The target is an archaeal lipoate--protein ligase.

Target sequence: MKNIKEVNGYSVGEIKASKYLRVVLRKKDDNVIEDIKIIGDFFAFPESAVDSLEDDLKGKTLEEALNIVEGYDVIFTGITKEDLKNAIKQAFKGGKNL

Starting antibody Fv, with heavy (HC) and light (LC) chains each numbered sequentially: VH: QVQLQESGPGLVKPSETLSLTCAVSGYSISSFYAWGWIRQPPGKGLEWIGSIDYDGDTYYNPSLKSRVTISVDTSKNQFSLKLSSVTAADTAVYYCAGRYLDDFSFSNWGQGTLVTVSS VL: QSVLTQPPSVSAAPGQKVTISCSGSSSDVDLFTLSWYQQLPGTAPKRLIYDIDKRASGIPDRFSGSKSGTSATLGITGLQTGDEADYYCGTLDRTKGTVFGGGTKLEIK

The two are predicted to dock like this:
């Protein structure tokens, strides 16, 4: 079943791993992340890493974003970097096809 | 239709433990993402106490964390709240509520039960 | 203290419209998971809006939600005397868990 989900004009990607993960993002020109939030009940160390990651993903293409996530200096509990990458991909595919 | 009902003593003495149970009907307690407790002192706003998720992990309001225990009994389709060392400041209407997996909101609420902490 | 700020009260006449604001006070507040609840006198809260702008089942379309920056807004049009209630916003905060605004009393005059 197709589940295309939007929140206030943002596309949503969701992954249920050990914990719940939701990515909301808005694309610019169909290819670049204009804004992104990473939401869920997982834990991340260091505490500020998710905020820093969100900032670093702005202005990036999907390929660039996935590479940044893979190499990011963060330790997750409840999700994995692969889960996060898959949620970002889902949000890109669930948005406009531009 | 999911329905929630709080039960427990309406009067608790200072320094004792407040203990409440939420009975869930119309749905398995393990099928929602999480179940929570929210309280409201008379004439005041809502305060989240804590939640327990379908995996049994607990999440507590940091201001209450040292005094709160939330647990689940899947065989009875119930979850519970224990709040230790109560004072008059813990007098409130206590609500149990359910949380959907994909929206992080409290979609279903019990009708609430007043607990008075008094000597 | 409350990390979500709401006006203490708003008032309007029947048939008019009103907006109720909810402002986040820190970067830890996630307004994308923001929900709105109506609490009629003597009753439990009832969810009106989730995910900023999605109406809960059975909620009429005269209730709406939106967000701009760090502020969310509940809009109510065609006000009825039965809308007189307290209204709360709620969302996730990375360090505090679930947080609620202080509540807004809507008076229908």
């Amino acid at each position: 079943m197709k589940n295309i989900k939007e929140v206030n004009g943002y596309s949503v990607g969701e992954i249920k791993a050990s914990k719940y993960l939701r990515v909301v993002l808005r694309k610019k020109d169909d290819n670049v992340i204009e804004d992104i939030k990473i939401i869920g009940d997982f834990f991340a160390f260091p505490e500020s890493a998710v905020d820093s990651l969100e900032d670093d993903l702005k202005g990036k293409t999907l390929e660039e974003a996935l590479n940044i996530v893979e190499g990011y200096d963060v330790i997750f509990t409840g999700i994995t970097k692969e889960d996060l990458k898959n949620a970002i991909k889902q949000a890109f595919k669930g948005g406009k096809n531009l | 239709q999911v329905q929630l009902q709080e039960s427990g003593p309406g009067l608790v003495k200072p320094s004792e433990t407040l203990s409440l149970t939420c009975a869930v009907s119309g749905y398995s307690i393990s099928s929602f993402y999480a179940w929570g407790w929210i309280r409201q002192p008379p004439g005041k706003g809502l305060e989240w106490i804590g939640s327990i998720d379908y995996d049994g992990d607990t999440y507590y309001n940091p201001s209450l964390k040292s005094r709160v225990t939330i647990s689940v009994d899947t065989s009875k389709n119930q979850f519970s709240l224990k709040l230790s060392s109560v004072t008059a400041a813990d007098t409130a209407v206590y609500y149990c509520a359910g949380r959907y997996l994909d929206d992080f909101s409290f979609s279903n609420w019990g009708q609430g039960t007043l607990v008075t902490v008094s000597s | 203290q409350s990390v979500l700020t709401q006006p203490p009260s708003v008032s309007a006449a029947p048939g008019q419209k009103v907006t109720i604001s909810c402002s986040g006070s820190s970067s830890d507040v996630d307004l994308f998971t923001l929900s709105w609840y109506q609490q009629l006198p003597g009753t439990a809260p009832k969810r009106l809006i989730y995910d900023i702008d999605k109406r809960a089942s059975g909620i009429p379309d005269r209730f709406s939600g939106s967000k701009s920056g760090t502020s969310a807004t509940l809009g109510i049009t065609g006000l009825q005397t039965g809308d007189e209630a307290d209204y709360y916003c709620g969302t996730l905060d990375r360090t505090k868990g679930t947080v609620f605004g202080g509540g807004t009393k809507l008076e229908i005059k």

Nothing here is measured; every structure and outcome is a computed prediction.

## Mutant 1

Proline goes in place of HC Asp53, which pairs with target Lys19, and lysine in place of LC Arg94, which touches target Val50 and forms salt bridges with Asp51 and Glu54. Predicted affinity stands below that of the template, meaning the best design so far. No reliable pose emerges, but proline cannot supply the lost charge, and lysine may span two carboxylates less well than arginine.

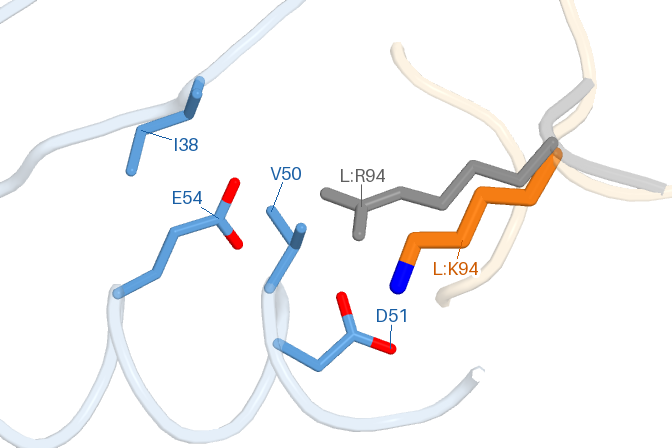
Lysine (new, orange) in place of LC Arg94 (old, gray), overlaid on the template pose beside target Ile38, Val50, Asp51 and Glu54 (blue). The close-ups each come from a single predicted structure, whose polar contacts are dashed; the discussion ignores those that don't recur across predictions.

## Mutant 2

Tryptophan goes in place of HC Tyr54, which rests against target Lys16, and glutamine in place of LC Asp53, which hydrogen-bonds to the target's Asn8 backbone. This form is predicted to grip less tightly. Its placement is uncertain, so contacts cannot explain why.

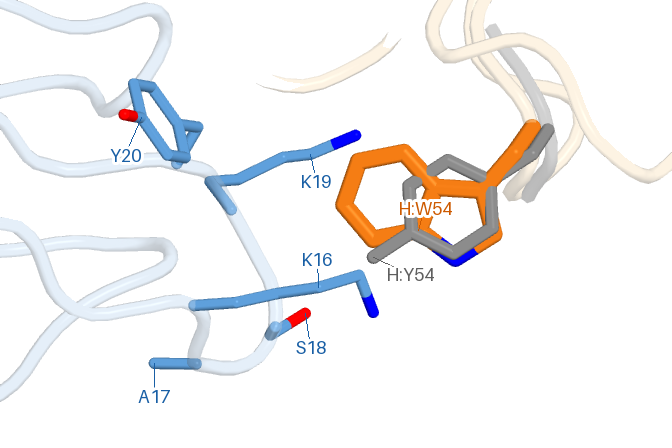
Tryptophan in place of HC Tyr54, overlaid on the template pose near target Lys16 through Tyr20.

## Mutant 3

This mutant carries threonine in place of HC Ser30, which has no stable contact, and proline in place of LC Phe32, which lies against target Tyr10, Val24 and Lys37. It underperforms the template in predicted binding. The complex cannot be modelled confidently, though losing the aromatic ring is a plausible cause.

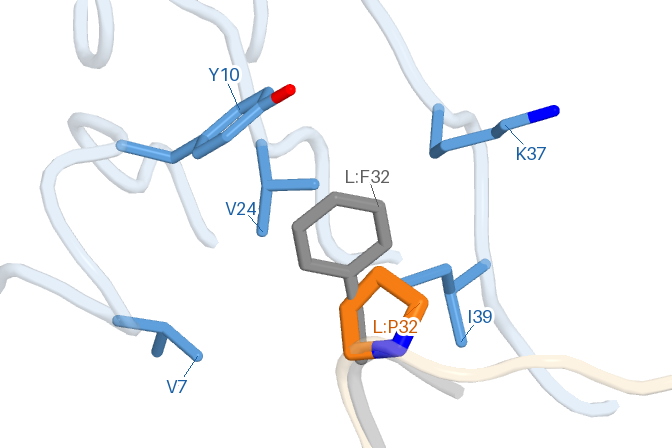
Proline in place of LC Phe32, overlaid on the template pose near target Tyr10, Val24 and Lys37.

## Mutant 4

Valine goes in place of HC Asp102 and arginine in place of LC Asp51; both aspartates engage target Lys5 and Arg22. With these mutations, binding is expected to be compromised. No dependable pose results, but arginine plausibly meets repulsion from those basic residues.

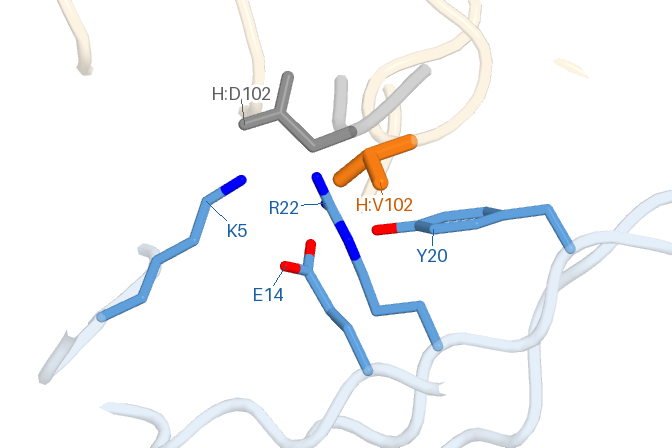
Valine in place of HC Asp102, overlaid on the template pose near target Lys5, Glu14, Tyr20 and Arg22.

## Mutant 5

Glycine goes in place of HC Asp102, which contacts target Lys5, Tyr20 and Arg22 but sits near Glu14. Lysine goes in place of LC Asp28, which lies near target Asp51. There is reason to expect stronger binding, and this mutant becomes the template.

HC Gly102 keeps only the backbone hydrogen bond to target Arg22, against which HC Phe104 now also packs. LC Lys28 just grazes target Asp51. Each mutation removes an acid from beside another acid, so relief of repulsion at either site could explain the gain.

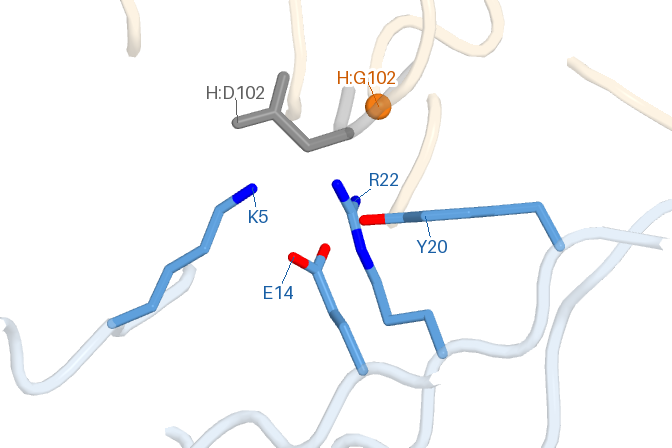
Glycine in place of HC Asp102, with target Lys5, Glu14, Tyr20 and Arg22.

## Mutant 6

Glutamine goes in place of HC Asp57, a salt-bridge partner of target Lys19, and valine in place of LC Asp30, which touches target Ile39. Applied to the template, the pair disfavors binding in the model. Both new residues keep their packing partners, but the salt bridge disappears, suggesting that the charge matters.

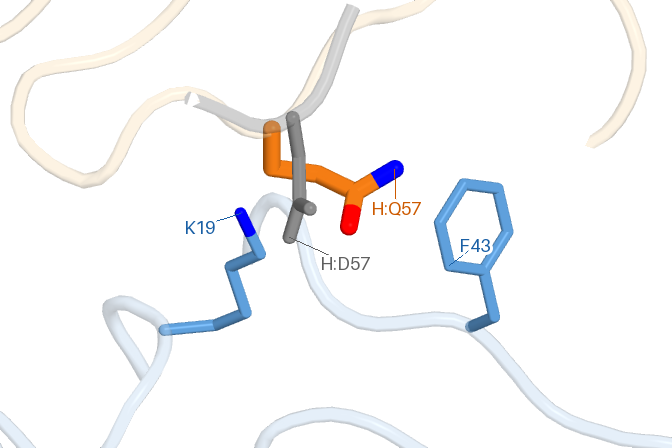
Glutamine in place of HC Asp57, with target Lys19 and Phe43.

## Mutant 7

Phenylalanine goes in place of HC Leu101, which contacts target Lys16 and Tyr20, and lysine in place of LC Leu92, which scarcely reaches target Gly40. Predicted affinity stands above the template's, and both mutations are carried forward.

HC Phe101 meets the same partners with a broader surface. LC Lys92 hydrogen-bonds to the target's Gly40 backbone and pairs with Asp41, which loses its hydrogen bond to HC Tyr33. Aromatic packing, the new charge pair or both may be responsible.

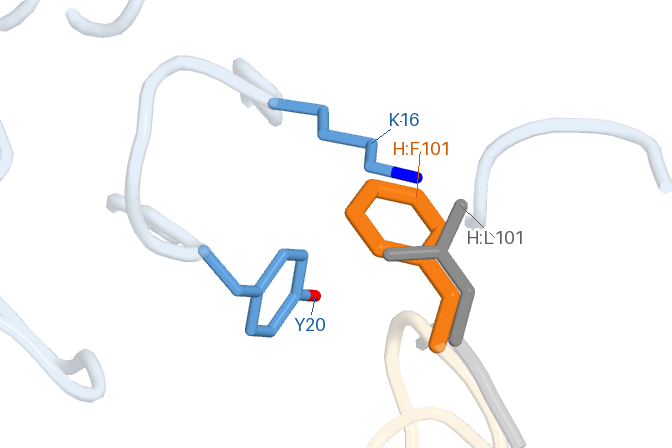
Phenylalanine in place of HC Leu101, with target Lys16 and Tyr20.

## Mutant 8

Leucine returns in place of HC Phe101, which lies on target Lys16 and Tyr20, and aspartate in place of HC Gly102, whose backbone bonds to target Arg22. This form is predicted to grip far less tightly. The leucine holds no lasting contact, while the aspartate trades target Arg22 for Tyr20 and approaches Glu14. Lost packing and renewed repulsion may combine.

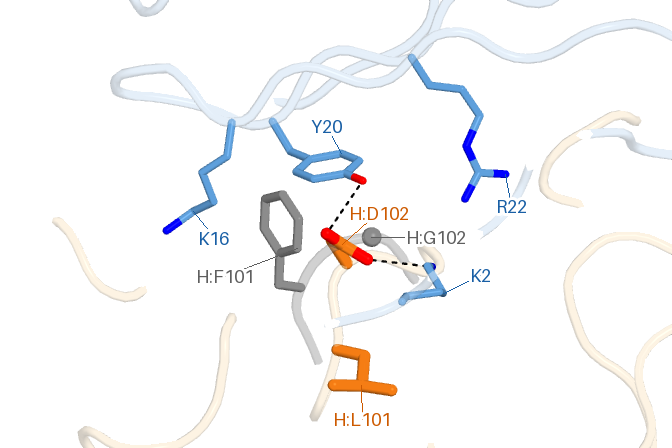
Leucine in place of HC Phe101 and aspartate in place of HC Gly102, with target Lys16, Tyr20 and Arg22.

## Mutant 9

Here the binder carries tyrosine in place of HC Phe101, which contacts target Lys16 and Tyr20, and alanine in place of LC Lys54, which brushes target Glu6 and Val7. It matches the template in predicted binding and is not adopted. The tyrosine keeps the old partners, adds target Met1 and Lys19, and bonds to the Ala17 backbone. Either ring seems acceptable, and extra contacts need not bring a gain.

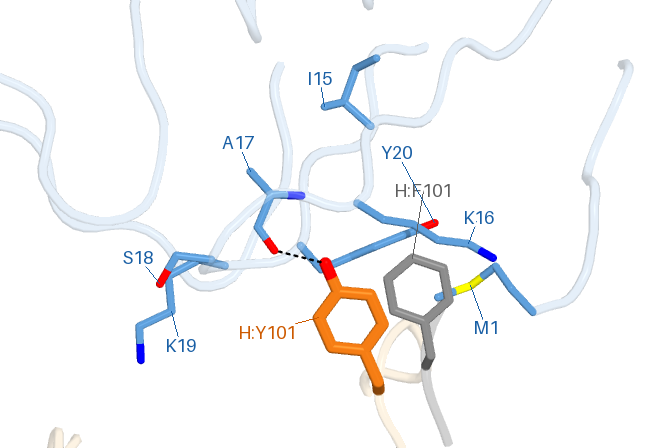
Tyrosine in place of HC Phe101, with target Met1, Lys16, Ala17, Lys19 and Tyr20.

## Mutant 10

Isoleucine goes in place of LC Ser27, which skims target Lys37, and glycine in place of LC Phe32, which covers target Tyr10, Val24 and Lys37. Binding would be expected to suffer. The isoleucine makes no consistent contact, and the glycine only grazes target Ile39. LC Leu31 now meets target Tyr10, apparently without making up for the missing ring.

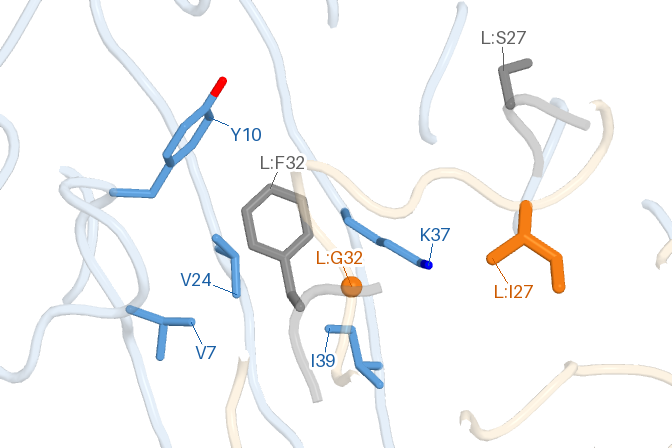
Isoleucine in place of LC Ser27 and glycine in place of LC Phe32, with target Tyr10, Val24, Lys37 and Ile39.

## Mutant 11

Aspartate goes in place of HC Gly102, which bonds to target Arg22, and asparagine in place of LC Lys28, which in this template pairs with target Asp55. There is reason to expect much weaker binding. The pose is unresolved, but restoring an acid near target Glu14 while removing a salt bridge could explain the drop.

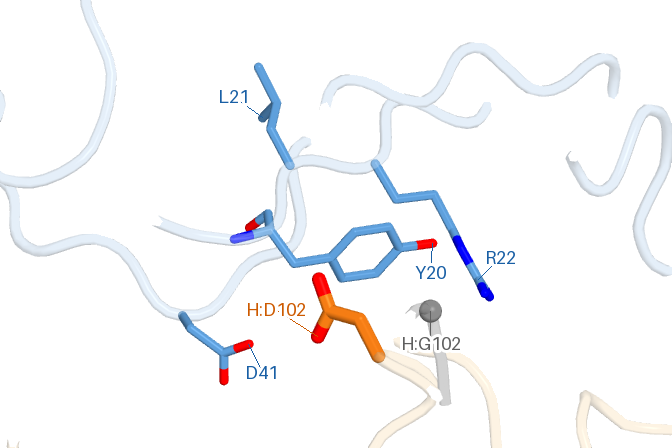
Aspartate in place of HC Gly102, overlaid on the template pose near target Tyr20, Arg22 and Asp41.

## Mutant 12

Glutamate goes in place of HC Gly102, the backbone partner of target Arg22, and valine in place of LC Leu34, which has no regular target contact. The pair strongly disfavors predicted binding. The glutamate gains a salt bridge to target Lys16, but the Arg22 bond is gone. The loop may need glycine's compactness or flexibility, although an indirect effect of the valine remains possible.

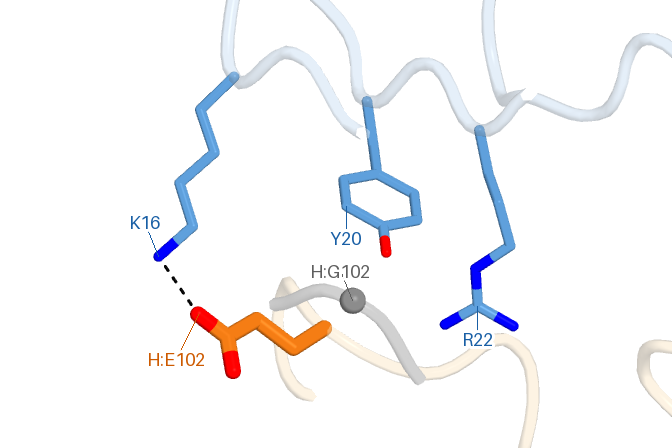
Glutamate in place of HC Gly102, with target Lys16, Tyr20 and Arg22.

## Mutant 13

Aspartate goes in place of HC Gly102, which bonds to target Arg22, and leucine in place of LC Lys92, which engages target Gly40 and Asp41. Computed affinity falls below the template's. The aspartate keeps the backbone bond but lies near target Glu14, and the leucine loses the lysine's polar contacts. Either could hurt; the contacts do not explain why the loss is milder than in mutant 11.

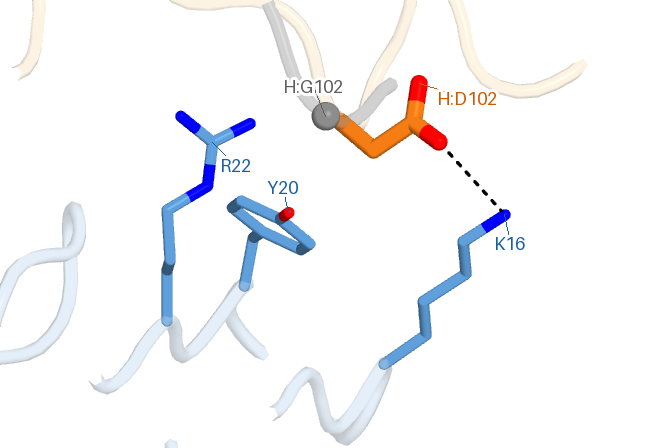
Aspartate in place of HC Gly102, with target Lys16, Tyr20 and Arg22.

## Mutant 14

Phenylalanine goes in place of HC Asp57, which pairs with target Lys19, and isoleucine in place of HC Phe101, which rests on target Lys16 and Tyr20. This form is predicted to hold the target much less tightly. No trustworthy pose is found, but giving up both a charge pair and a flat ring is a likely cause.

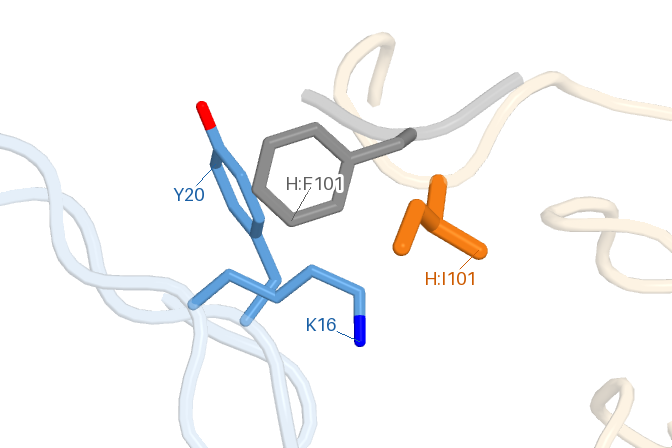
Isoleucine in place of HC Phe101, with target Lys16 and Tyr20.

## Mutant 15

This mutant carries phenylalanine in place of HC Tyr33, now hydrogen-bonded to the target's Tyr20 backbone, and histidine in place of HC Tyr59, which bonds to target Lys19 and the Asp41 backbone and touches Phe43. It outperforms the template in predicted binding and replaces it.

HC Phe33 packs against target Lys19 and Asp41, HC His59 has no persistent contact, and HC Asp53 is no longer close to target Asp41. New packing and reduced repulsion may outweigh the lost hydrogen bonds, though neither mutation can be credited alone.

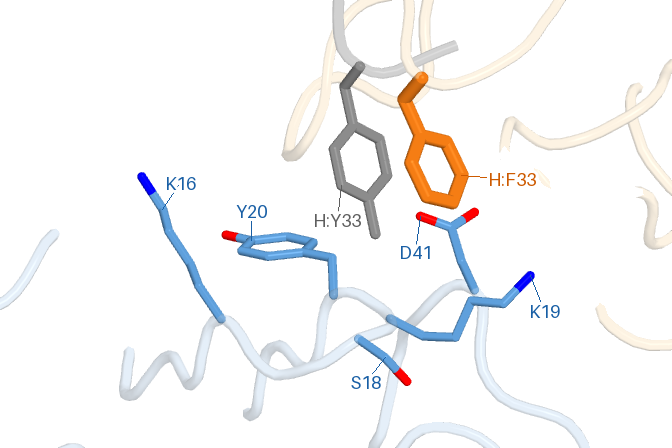
Phenylalanine in place of HC Tyr33, with target Lys19, Tyr20 and Asp41.

## Mutant 16

Serine goes in place of HC Phe101, which contacts target Lys16, Lys19 and Tyr20, and tryptophan in place of LC Asp51, which pairs with target Arg22. Binding is expected to be severely compromised. The model settles on no clear arrangement, but serine presumably offers too little surface, and tryptophan has no charge to complement arginine.

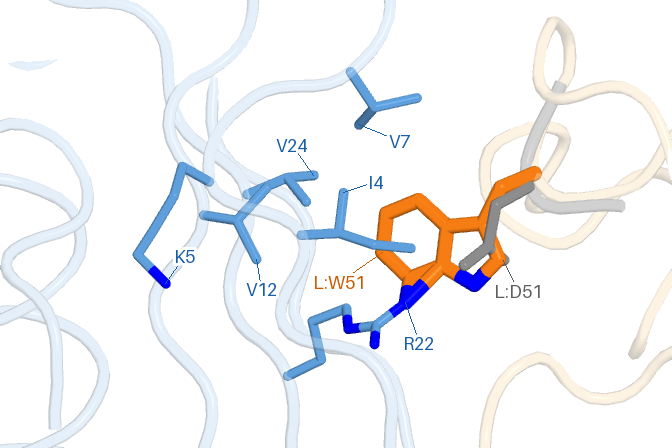
Tryptophan in place of LC Asp51, with target Lys5, Val7 and Arg22.

## Mutant 17

Leucine goes in place of HC Asp53 and proline in place of HC Arg99, the salt-bridge partners of target Lys19 and Asp41 respectively. There is reason to expect far weaker binding. The geometry is uncertain, but neither bridge can survive, and proline may also distort the loop.

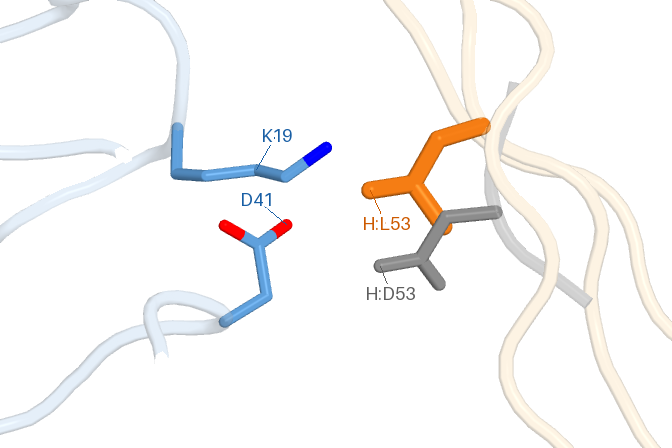
Leucine in place of HC Asp53, with target Lys19 and Asp41.

## Mutant 18

Tyrosines go in place of HC Asp55, which pairs with target Lys19, and LC Asp51, which pairs with target Arg22. Together they strongly disfavor modelled binding. No convincing pose emerges; bulky neutral rings probably substitute poorly for carboxylates beside these positive charges.

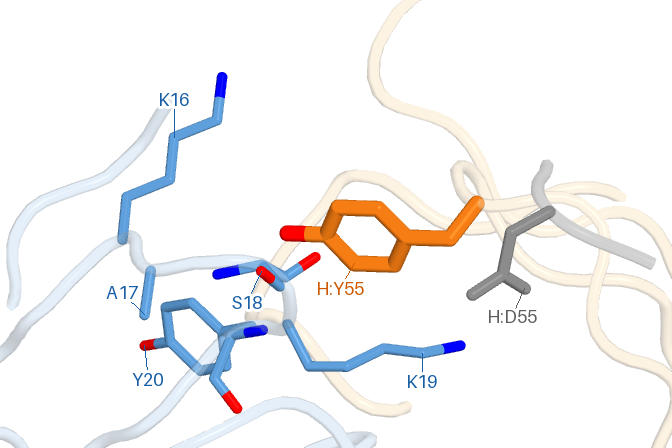
Tyrosine in place of HC Asp55, with target Lys16 through Tyr20.

## The final design

Mutant 15 is the best overall, with predicted binding far better than at the start. It carries HC Gly102 and LC Lys28 from mutant 5, HC Phe101 and LC Lys92 from mutant 7, and its own HC Phe33 and His59.

Final sequence: VH: QVQLQESGPGLVKPSETLSLTCAVSGYSISSFFAWGWIRQPPGKGLEWIGSIDYDGDTHYNPSLKSRVTISVDTSKNQFSLKLSSVTAADTAVYYCAGRYFGDFSFSNWGQGTLVTVSS VL: QSVLTQPPSVSAAPGQKVTISCSGSSSKVDLFTLSWYQQLPGTAPKRLIYDIDKRASGIPDRFSGSKSGTSATLGITGLQTGDEADYYCGTKDRTKGTVFGGGTKLEIK

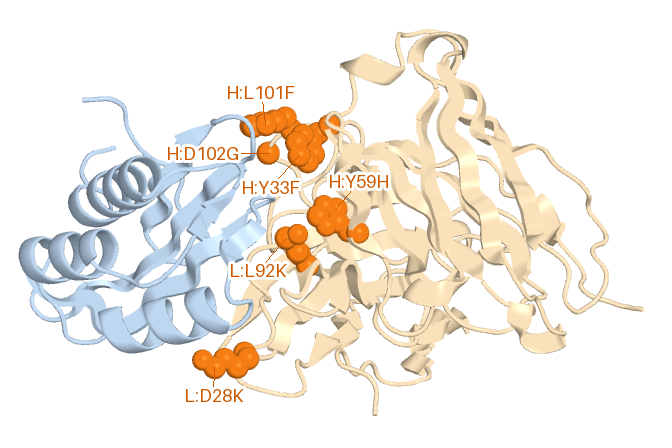
The final complex, with the target pale blue, the binder pale orange and side chains that differ from the start as orange spheres.

## What the target wants

Because mutations come in pairs, preferences at single positions are inferences. The predictions favor matched charges: HC Asp53, Asp55 and Asp57 around target Lys19, LC Asp51 beside target Arg22, HC Arg99 opposite target Asp41, and LC Arg94 against target Asp51 and Glu54. Lysines at LC 28 and 92 accompany gains, though neither is a principal contact in the final complex.

They also favor aromatic packing: phenylalanine or tyrosine at HC 101 over target Lys16 and Tyr20, HC Phe33 against target Lys19 and Asp41, and LC Phe32 on the patch around target Tyr10 and Val24. HC Phe104, never varied, covers target Tyr20, Arg22, Ile39 and Gly40. At HC 102 they favor glycine, whose backbone bonds to target Arg22.

The predictions argue against an acid at HC 102, against removing the rings at HC 101 or LC 32, and against exchanging the salt-bridging residues for neutral or oppositely charged ones.